# Design review: a nanobody against a Blastococcus YdhG-like domain-containing protein

Target, the YdhG-like protein (possibly one domain of it): MSGPEPFPDEAVRGYVDALTPDGRALFDRFSALVLAEHPEATMTWAYAMPTFVVGERRLHVGVWKHGLSLYGWDADRSGGFCDRYPTLCGDRGTLKLPHREMARIPDEHLRDLVRATFAA

Starting nanobody (VHH): EVQLVESGGGLVQPGGSLRLSCAASGRTISTYDTAWFRQAPGQEREFVAGIISDDDLILYADSVRGRFTNSRDNSKNTLYLQMNSLRAEDTAVYYCAADRGINFNYINQPSAYAYWGQGTLVTVSS

This is the structural model for those sequences.
């Protein structure tokens, strides 16, 4: 059986369960892409948000009224994302992905971003 | 450039509450990334809570989540740390710290911050 185990952190479950349907859809989409690229990824709770862990790299995922935000991210690890979407990228270690932008970004580009984000 | 002065420390019983203030002068604190750190004797400084100016995102260390409330009053140029349900392990000198343009990856590191207050002592003792 290759099925995933349930998320072990009650805080993560509570956070996700409290999301609006639109926010939950963004979270589920991004999470599925992380796990597709990094099946070894685990999830924990840090800074009051769900946090993906791959090796020593951590990515905190916040779901806000306006969309998804990635914290602990590095623009040098964008996998071409910042070339494609330069107005979404900055130098503060965060990546903001509003609902409108997420709806227009193909999964393929997000997978490239995820792959680069967690590369050793 | 910015000067920070903490106040509000003191002696309190376990389960009690205390409110720390960090009064900023010289510069408008809302344009800074800010954090509270604490240091117990013989220990390294430990991140407690922060505010990221970009999103006004308020962050907490796991050890204080649900017990402490971090806030900023822009009209008074002052940061507040409301500490409830205090425990003996919360005993420390508490510092506020600030800098601009901090990359999120380093928000919990004391070395990311250029400006520090002098600290205020909180003692939680039965």

The site combined strand residues of the target, including Trp45, Met49, His60, Trp64, Tyr71 and Lys96, with loops carrying Tyr47, Gly72, Arg92 and Gly93. The starting binder met it mainly through CDR2 and CDR3. Numbering is sequential along each chain and follows no antibody scheme.

All structures and outcomes were computed, so each gain or loss is a prediction with no binding experiment behind it. Each candidate was compared with the reference, the best design up to that point.

## Leu59 to Arg

Changing binder Leu59 to Arg in CDR2 gave a large predicted loss. Leucine had rested against target Tyr47, whereas the candidate could not be placed reliably. A long, charged side chain may have suited that aromatic surface poorly.

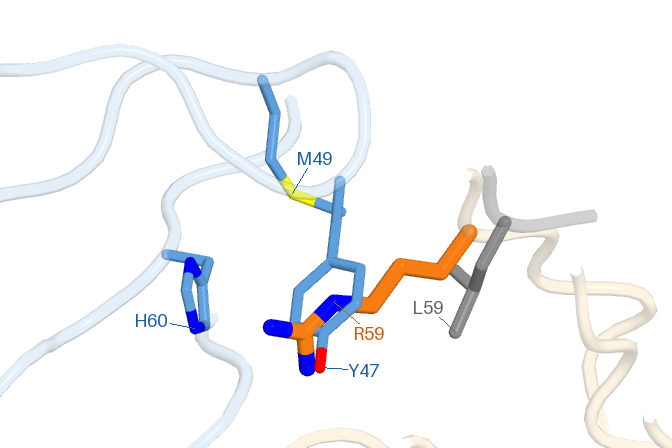
Leu59 to Arg, overlaid on the reference pose, with the old side chain gray, the new one orange and target Tyr47, Met49 and His60 blue. Dashes in these pictures mark polar contacts in a single prediction; some don't hold up in repeat predictions, and the text doesn't count them.

## Ile102 to Gln

Editing binder Ile102 to Gln in CDR3 brought a predicted loss. The isoleucine backbone had hydrogen-bonded to target Arg92, which glutamine only grazed. The branched side chain may have helped hold the loop in shape for that bond.

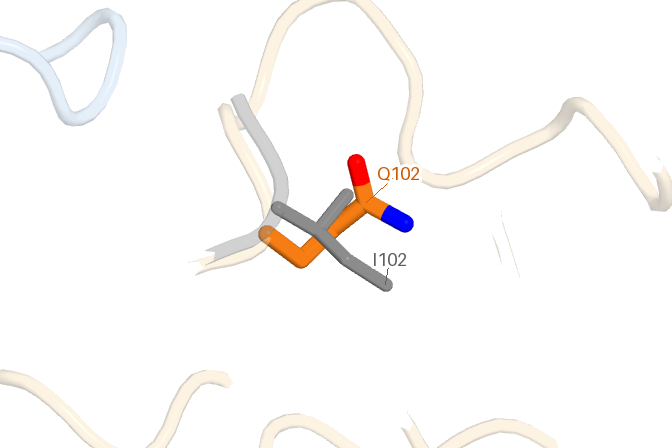
Ile102 to Gln, with no target residue close enough to draw.

## Ser53 to Tyr, Asp55 to His and Phe104 to His

Together, binder Ser53 to Tyr, Asp55 to His and Phe104 to His produced a large predicted loss. In CDR2, Ser53 had brushed target Arg92 and Asp55 had formed a salt bridge with target Lys96. In CDR3, Phe104 had nestled against target Tyr47, His60, Tyr71, Gly72 and Gly93, sharing a backbone hydrogen bond with Arg92. No dependable pose emerged, and no single edit could be blamed.

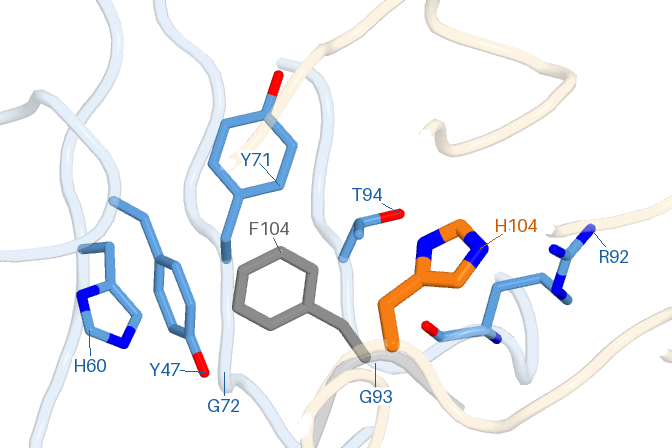
Phe104 to His, overlaid on the reference pose near target Tyr47, His60, Tyr71 and Arg92.

## Leu57 to Ile, Gly101 to Tyr and Asn103 to Tyr

A large predicted loss followed binder Leu57 to Ile, Gly101 to Tyr and Asn103 to Tyr. CDR2's Leu57 had lain against target Met49, Trp64 and Tyr71, while in CDR3, Asn103 leaned on target Arg92 and Gly101 skimmed it. Two added rings may have crowded that arginine, but the candidate's position was too uncertain to tell.

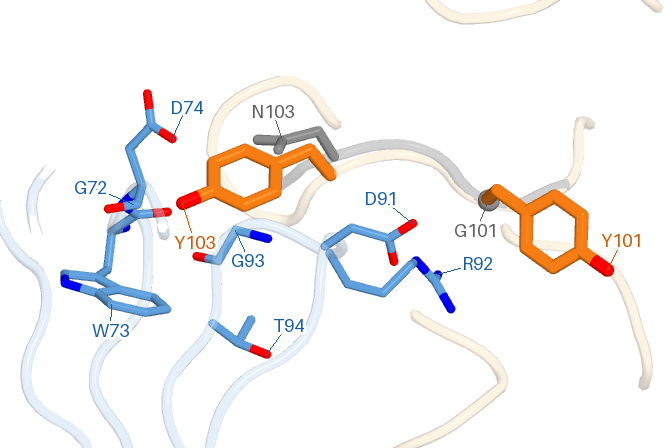
Asn103 to Tyr and Gly101 to Tyr, overlaid on the reference pose near target Asp74, Arg92 and Gly93.

## Leu57 to Ile, Phe104 to Gln and Ile107 to Asp

Combining binder Leu57 to Ile, Phe104 to Gln and Ile107 to Asp led to a large predicted loss. All three original residues had met target aromatics, although CDR3's Ile107 touched Tyr47 only lightly. The candidate had no convincing placement, perhaps because two hydrophobic side chains had become polar or charged.

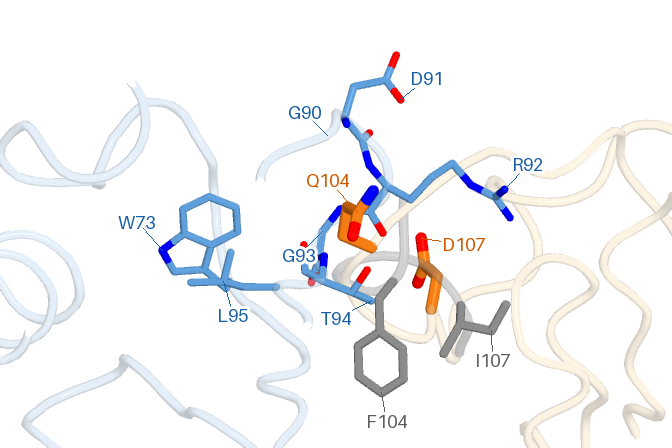
Phe104 to Gln and Ile107 to Asp, overlaid on the reference pose near target Trp73, Arg92 and Gly93.

## Leu57 to Asn, Gly101 to Asp and Asn103 to His

Binder Leu57 to Asn, Gly101 to Asp and Asn103 to His yielded a predicted gain, and this candidate became the reference. Asn57 traded leucine's broader packing for contact and a hydrogen bond with target Tyr71. Asp101 formed a salt bridge with target Arg92, while His103 lay against target Arg92 and Gly93 and hydrogen-bonded to the Gly93 backbone.

Elsewhere, binder Ile52 and Asp55 settled against target Tyr71, and Asp55 exchanged its bridge to Lys96 for a hydrogen bond to target Ser69. Binder Asn105 lost its packing against target Gly72 and its bond to the Trp73 backbone. Better polar pairing plausibly outweighed these costs, though no edit could be credited alone.

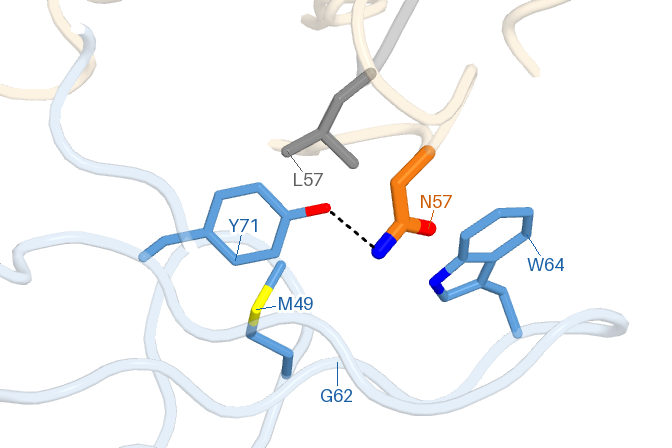
Leu57 to Asn, with target Met49, Gly62, Trp64 and Tyr71.

## Asp55 to Gly, Asp101 to Gly and His103 to Asn

The candidate carrying Asp55 to Gly, Asp101 to Gly and His103 to Asn showed a large predicted loss. The edits removed the side chains that had bonded to target Ser69 and Tyr71, bridged to Arg92 and reached Gly93, respectively. No reliable pose remained, and the cost of losing binder Asp55 could not be separated from the two reversions.

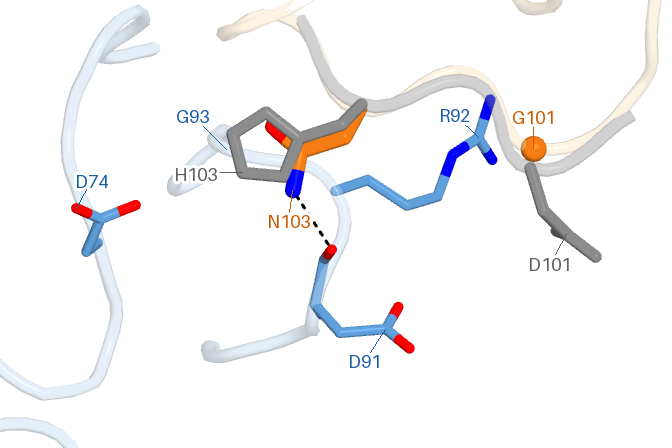
His103 to Asn and Asp101 to Gly, with target Asp74, Asp91, Arg92 and Gly93.

## Asp55 to Asn, Ile58 to Thr and Asn105 to Gln

With binder Asp55 to Asn, Ile58 to Thr and Asn105 to Gln, the predicted loss was large. Ile58 had scarcely reached target Tyr47, and Asn105 had only skirted target Gly72 and Asp74. Asp55, bonded to target Ser69 and Tyr71, seemed to have most to lose, but there was no trustworthy pose to confirm this.

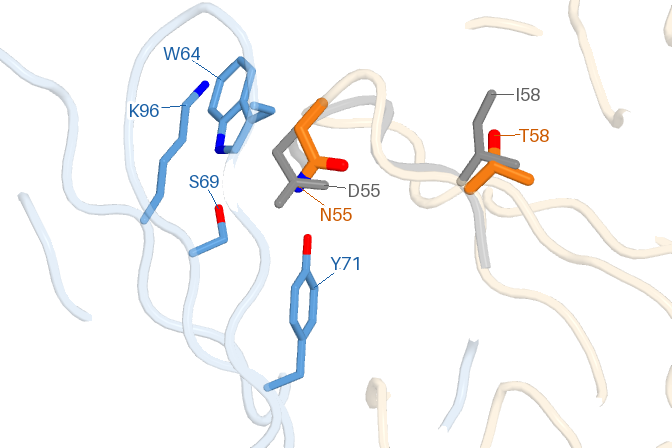
Asp55 to Asn and Ile58 to Thr, overlaid on the reference pose near target Trp64, Ser69, Tyr71 and Lys96.

## Ile58 to Thr

On its own, binder Ile58 to Thr in CDR2 gave a predicted gain and was carried forward. The residue remained peripheral, grazing target Trp64 instead of Tyr47, so its own contacts did not explain the result.

Binder Leu59 gained packing against target Tyr71, and framework Asp62 gained a hydrogen bond to the target's Tyr47 backbone. Meanwhile, target Tyr71 lost its packing with binder Ile52 and its hydrogen bond with Asn57, and binder Asp55 stopped resting against target Lys96. The binder may have shifted a little. The preceding loss therefore probably involved the edits at 55 or 105.

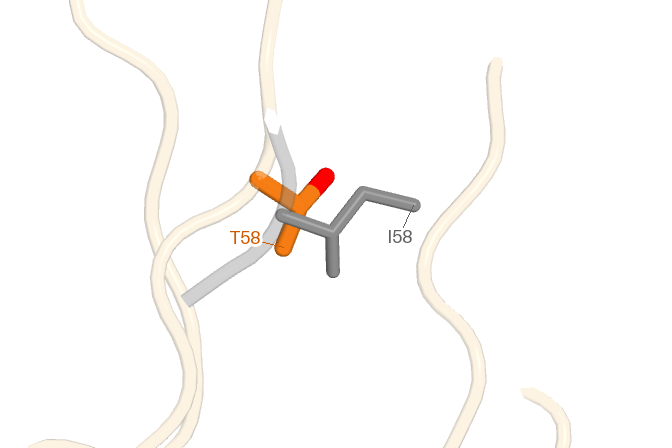
Ile58 to Thr, with no target residue near enough to show.

## Asp54 to Leu

Binder Asp54 to Leu in CDR2 caused a large predicted loss. The aspartate, originally paired with target Lys96, bridged to Arg92 in this reference. Leucine offered no charge for either partner, which may explain why the candidate found no secure placement.

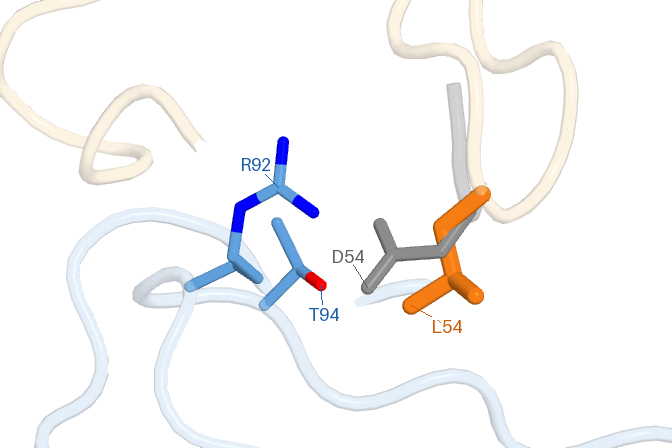
Asp54 to Leu, overlaid on the reference pose near target Arg92 and Thr94.

## Asp55 to Ala, Asp101 to Asn and Ile107 to Met

A large predicted loss came from binder Asp55 to Ala, Asp101 to Asn and Ile107 to Met. By now, Asp101 only brushed target Arg92, and Ile107 sat against target Tyr47. Alanine could not retain Asp55's bonds to target Ser69 and Tyr71, a plausible cause that the combined edits and uncertain pose left unproven.

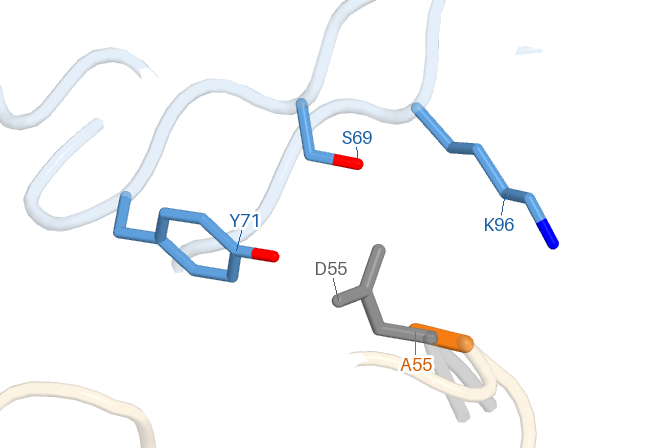
Asp55 to Ala, overlaid on the reference pose near target Ser69, Tyr71 and Lys96.

## Asn108 to Val

In CDR3, binder Asn108 to Val resulted in a predicted loss. A hydrogen bond to target Tyr47 gave way to simple packing, and a new bond from binder His103 to target Asp74 did not compensate. The tyrosine apparently favored a polar partner here.

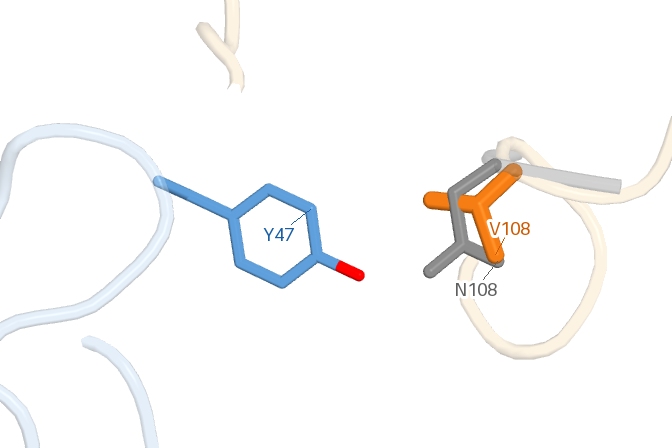
Asn108 to Val, with target Tyr47.

## Asn57 to Trp

Enlarging binder Asn57 to Trp gave a large predicted loss. Asparagine had fitted against target Trp64, whereas the candidate could not be positioned with confidence. Despite the aromatic surroundings, there was probably too little room for an indole ring.

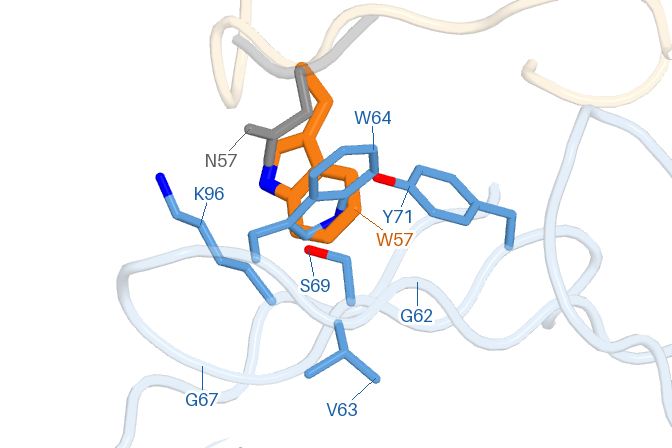
Asn57 to Trp, overlaid on the reference pose near target Trp64, Ser69, Tyr71 and Lys96.

## Asp33 to Ser

Binder Asp33 to Ser in CDR1 registered a predicted loss. The salt bridge to target Arg92 disappeared, and serine made no lasting contact. Arg92 also lost its bonds with binder Asp54 and Ile102, while new contacts, including a hydrogen bond from binder Ser53, fell short of compensating. Asp33 may have oriented the arginine for its other partners.

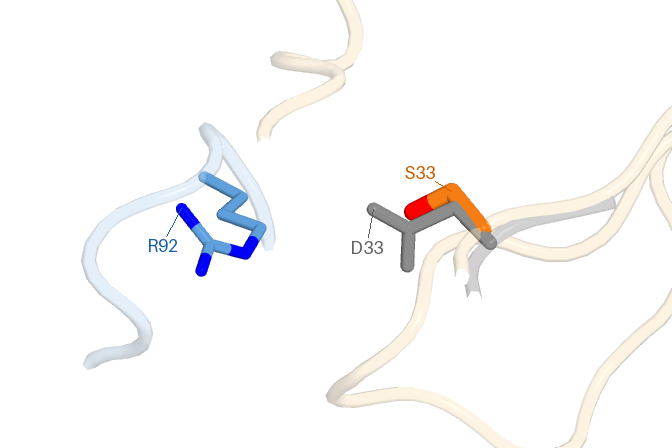
Asp33 to Ser, with target Arg92.

## His103 to Gln

For binder His103 to Gln, the predicted loss was large. Glutamine still lay against target Arg92 but gave up Gly93, bonding to the backbone of target Asp91 instead. Arg92 gained a hydrogen bond from binder Ser53 and lost its bridge to Asp54. The flat histidine ring seemingly fitted this loop better than a flexible amide.

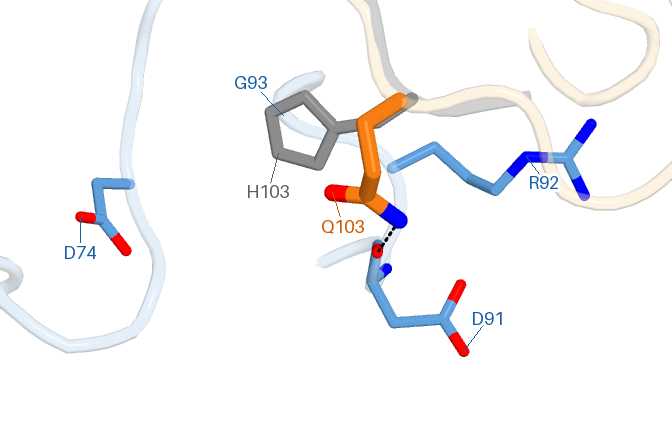
His103 to Gln, with target Asp74, Asp91, Arg92 and Gly93.

## Asp33 to Phe

Changing binder Asp33 to Phe brought a large predicted loss. Like serine, phenylalanine made no steady contact, and target Arg92 lost its bonds to binder positions 33, 54 and 102. A renewed salt bridge from binder Asp101 did not make up for them. Both edits at 33 suggested that the charge mattered, with bulk perhaps adding a penalty here.

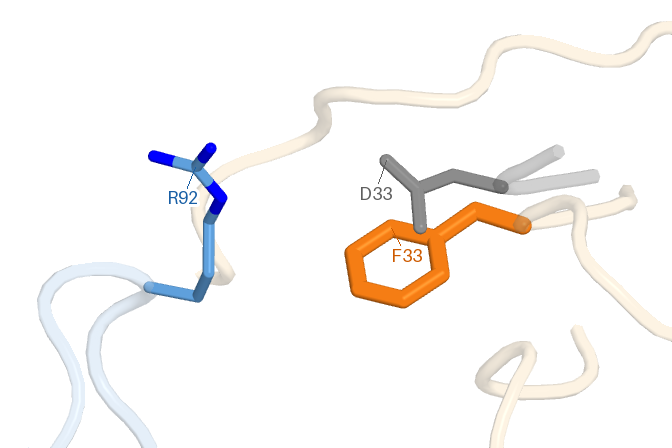
Asp33 to Phe, with target Arg92.

## Ser53 to Tyr, Asp55 to Asn and Asp101 to Thr

Binder Ser53 to Tyr, Asp55 to Asn and Asp101 to Thr amounted to a large predicted loss. Ser53 and Asp101 had made glancing contact with target Arg92, while Asp55 had bonded to target Ser69 and Tyr71. Without a credible pose, crowding by tyrosine and loss of the acids both remained possible causes.

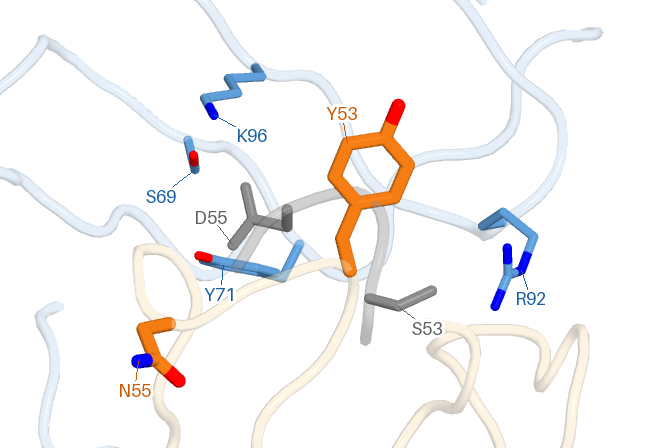
Asp55 to Asn and Ser53 to Tyr, overlaid on the reference pose near target Ser69, Tyr71, Arg92 and Lys96.

## Phe104 to Arg

Binder Phe104 to Arg produced a large predicted loss. The phenyl ring had sat among target Tyr47, His60, Tyr71, Gly72 and Gly93, and the candidate lacked a reliable placement. Arginine probably fitted this largely aromatic pocket poorly and brought positive charge close to target Arg92.

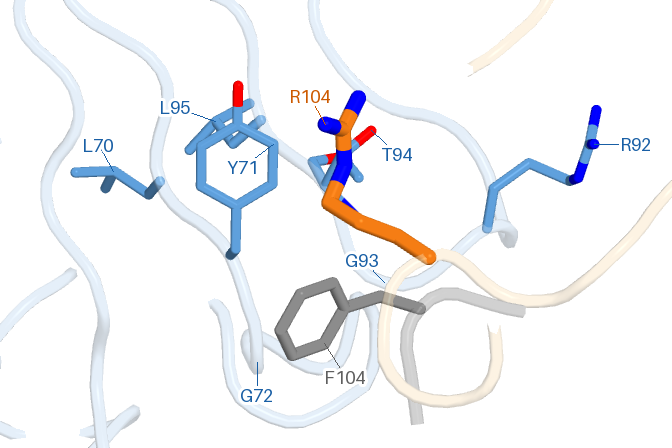
Phe104 to Arg, overlaid on the reference pose near target Tyr71, Gly72, Arg92 and Gly93.

## The resulting design and the target's preferences

The best design carried Leu57 to Asn, Ile58 to Thr, Gly101 to Asp and Asn103 to His. It showed a large predicted gain over the start, with moderate confidence in the modelled interface.

Final nanobody: EVQLVESGGGLVQPGGSLRLSCAASGRTISTYDTAWFRQAPGQEREFVAGIISDDDNTLYADSVRGRFTNSRDNSKNTLYLQMNSLRAEDTAVYYCAADRDIHFNYINQPSAYAYWGQGTLVTVSS

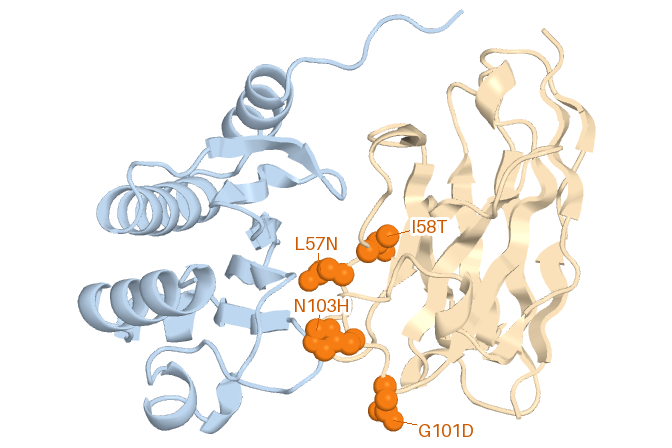
The final complex, with the target pale blue, the binder pale orange and side chains that differ from the start as orange spheres.

The predictions favored a binder that surrounded target Arg92 with aspartates at 33 and 54, backbone hydrogen bonds from Ile102 and Phe104, and a histidine at 103 that also reached target Gly93. Against the target's aromatics, they favored phenylalanine at binder position 104, leucine at 59 and a hydrogen-bonding asparagine at 108. A compact residue suited 57, and threonine outperformed isoleucine at 58. Binder Asp55, bonded to target Ser69 and Tyr71, also looked worth keeping, although it was never edited alone.

The predictions disfavored removing the acids at binder positions 33 or 54, placing arginine at 59 or 104, putting tryptophan at 57, substituting glutamine at 102 or 103, and trading the hydrogen bond at 108 for hydrophobic contact.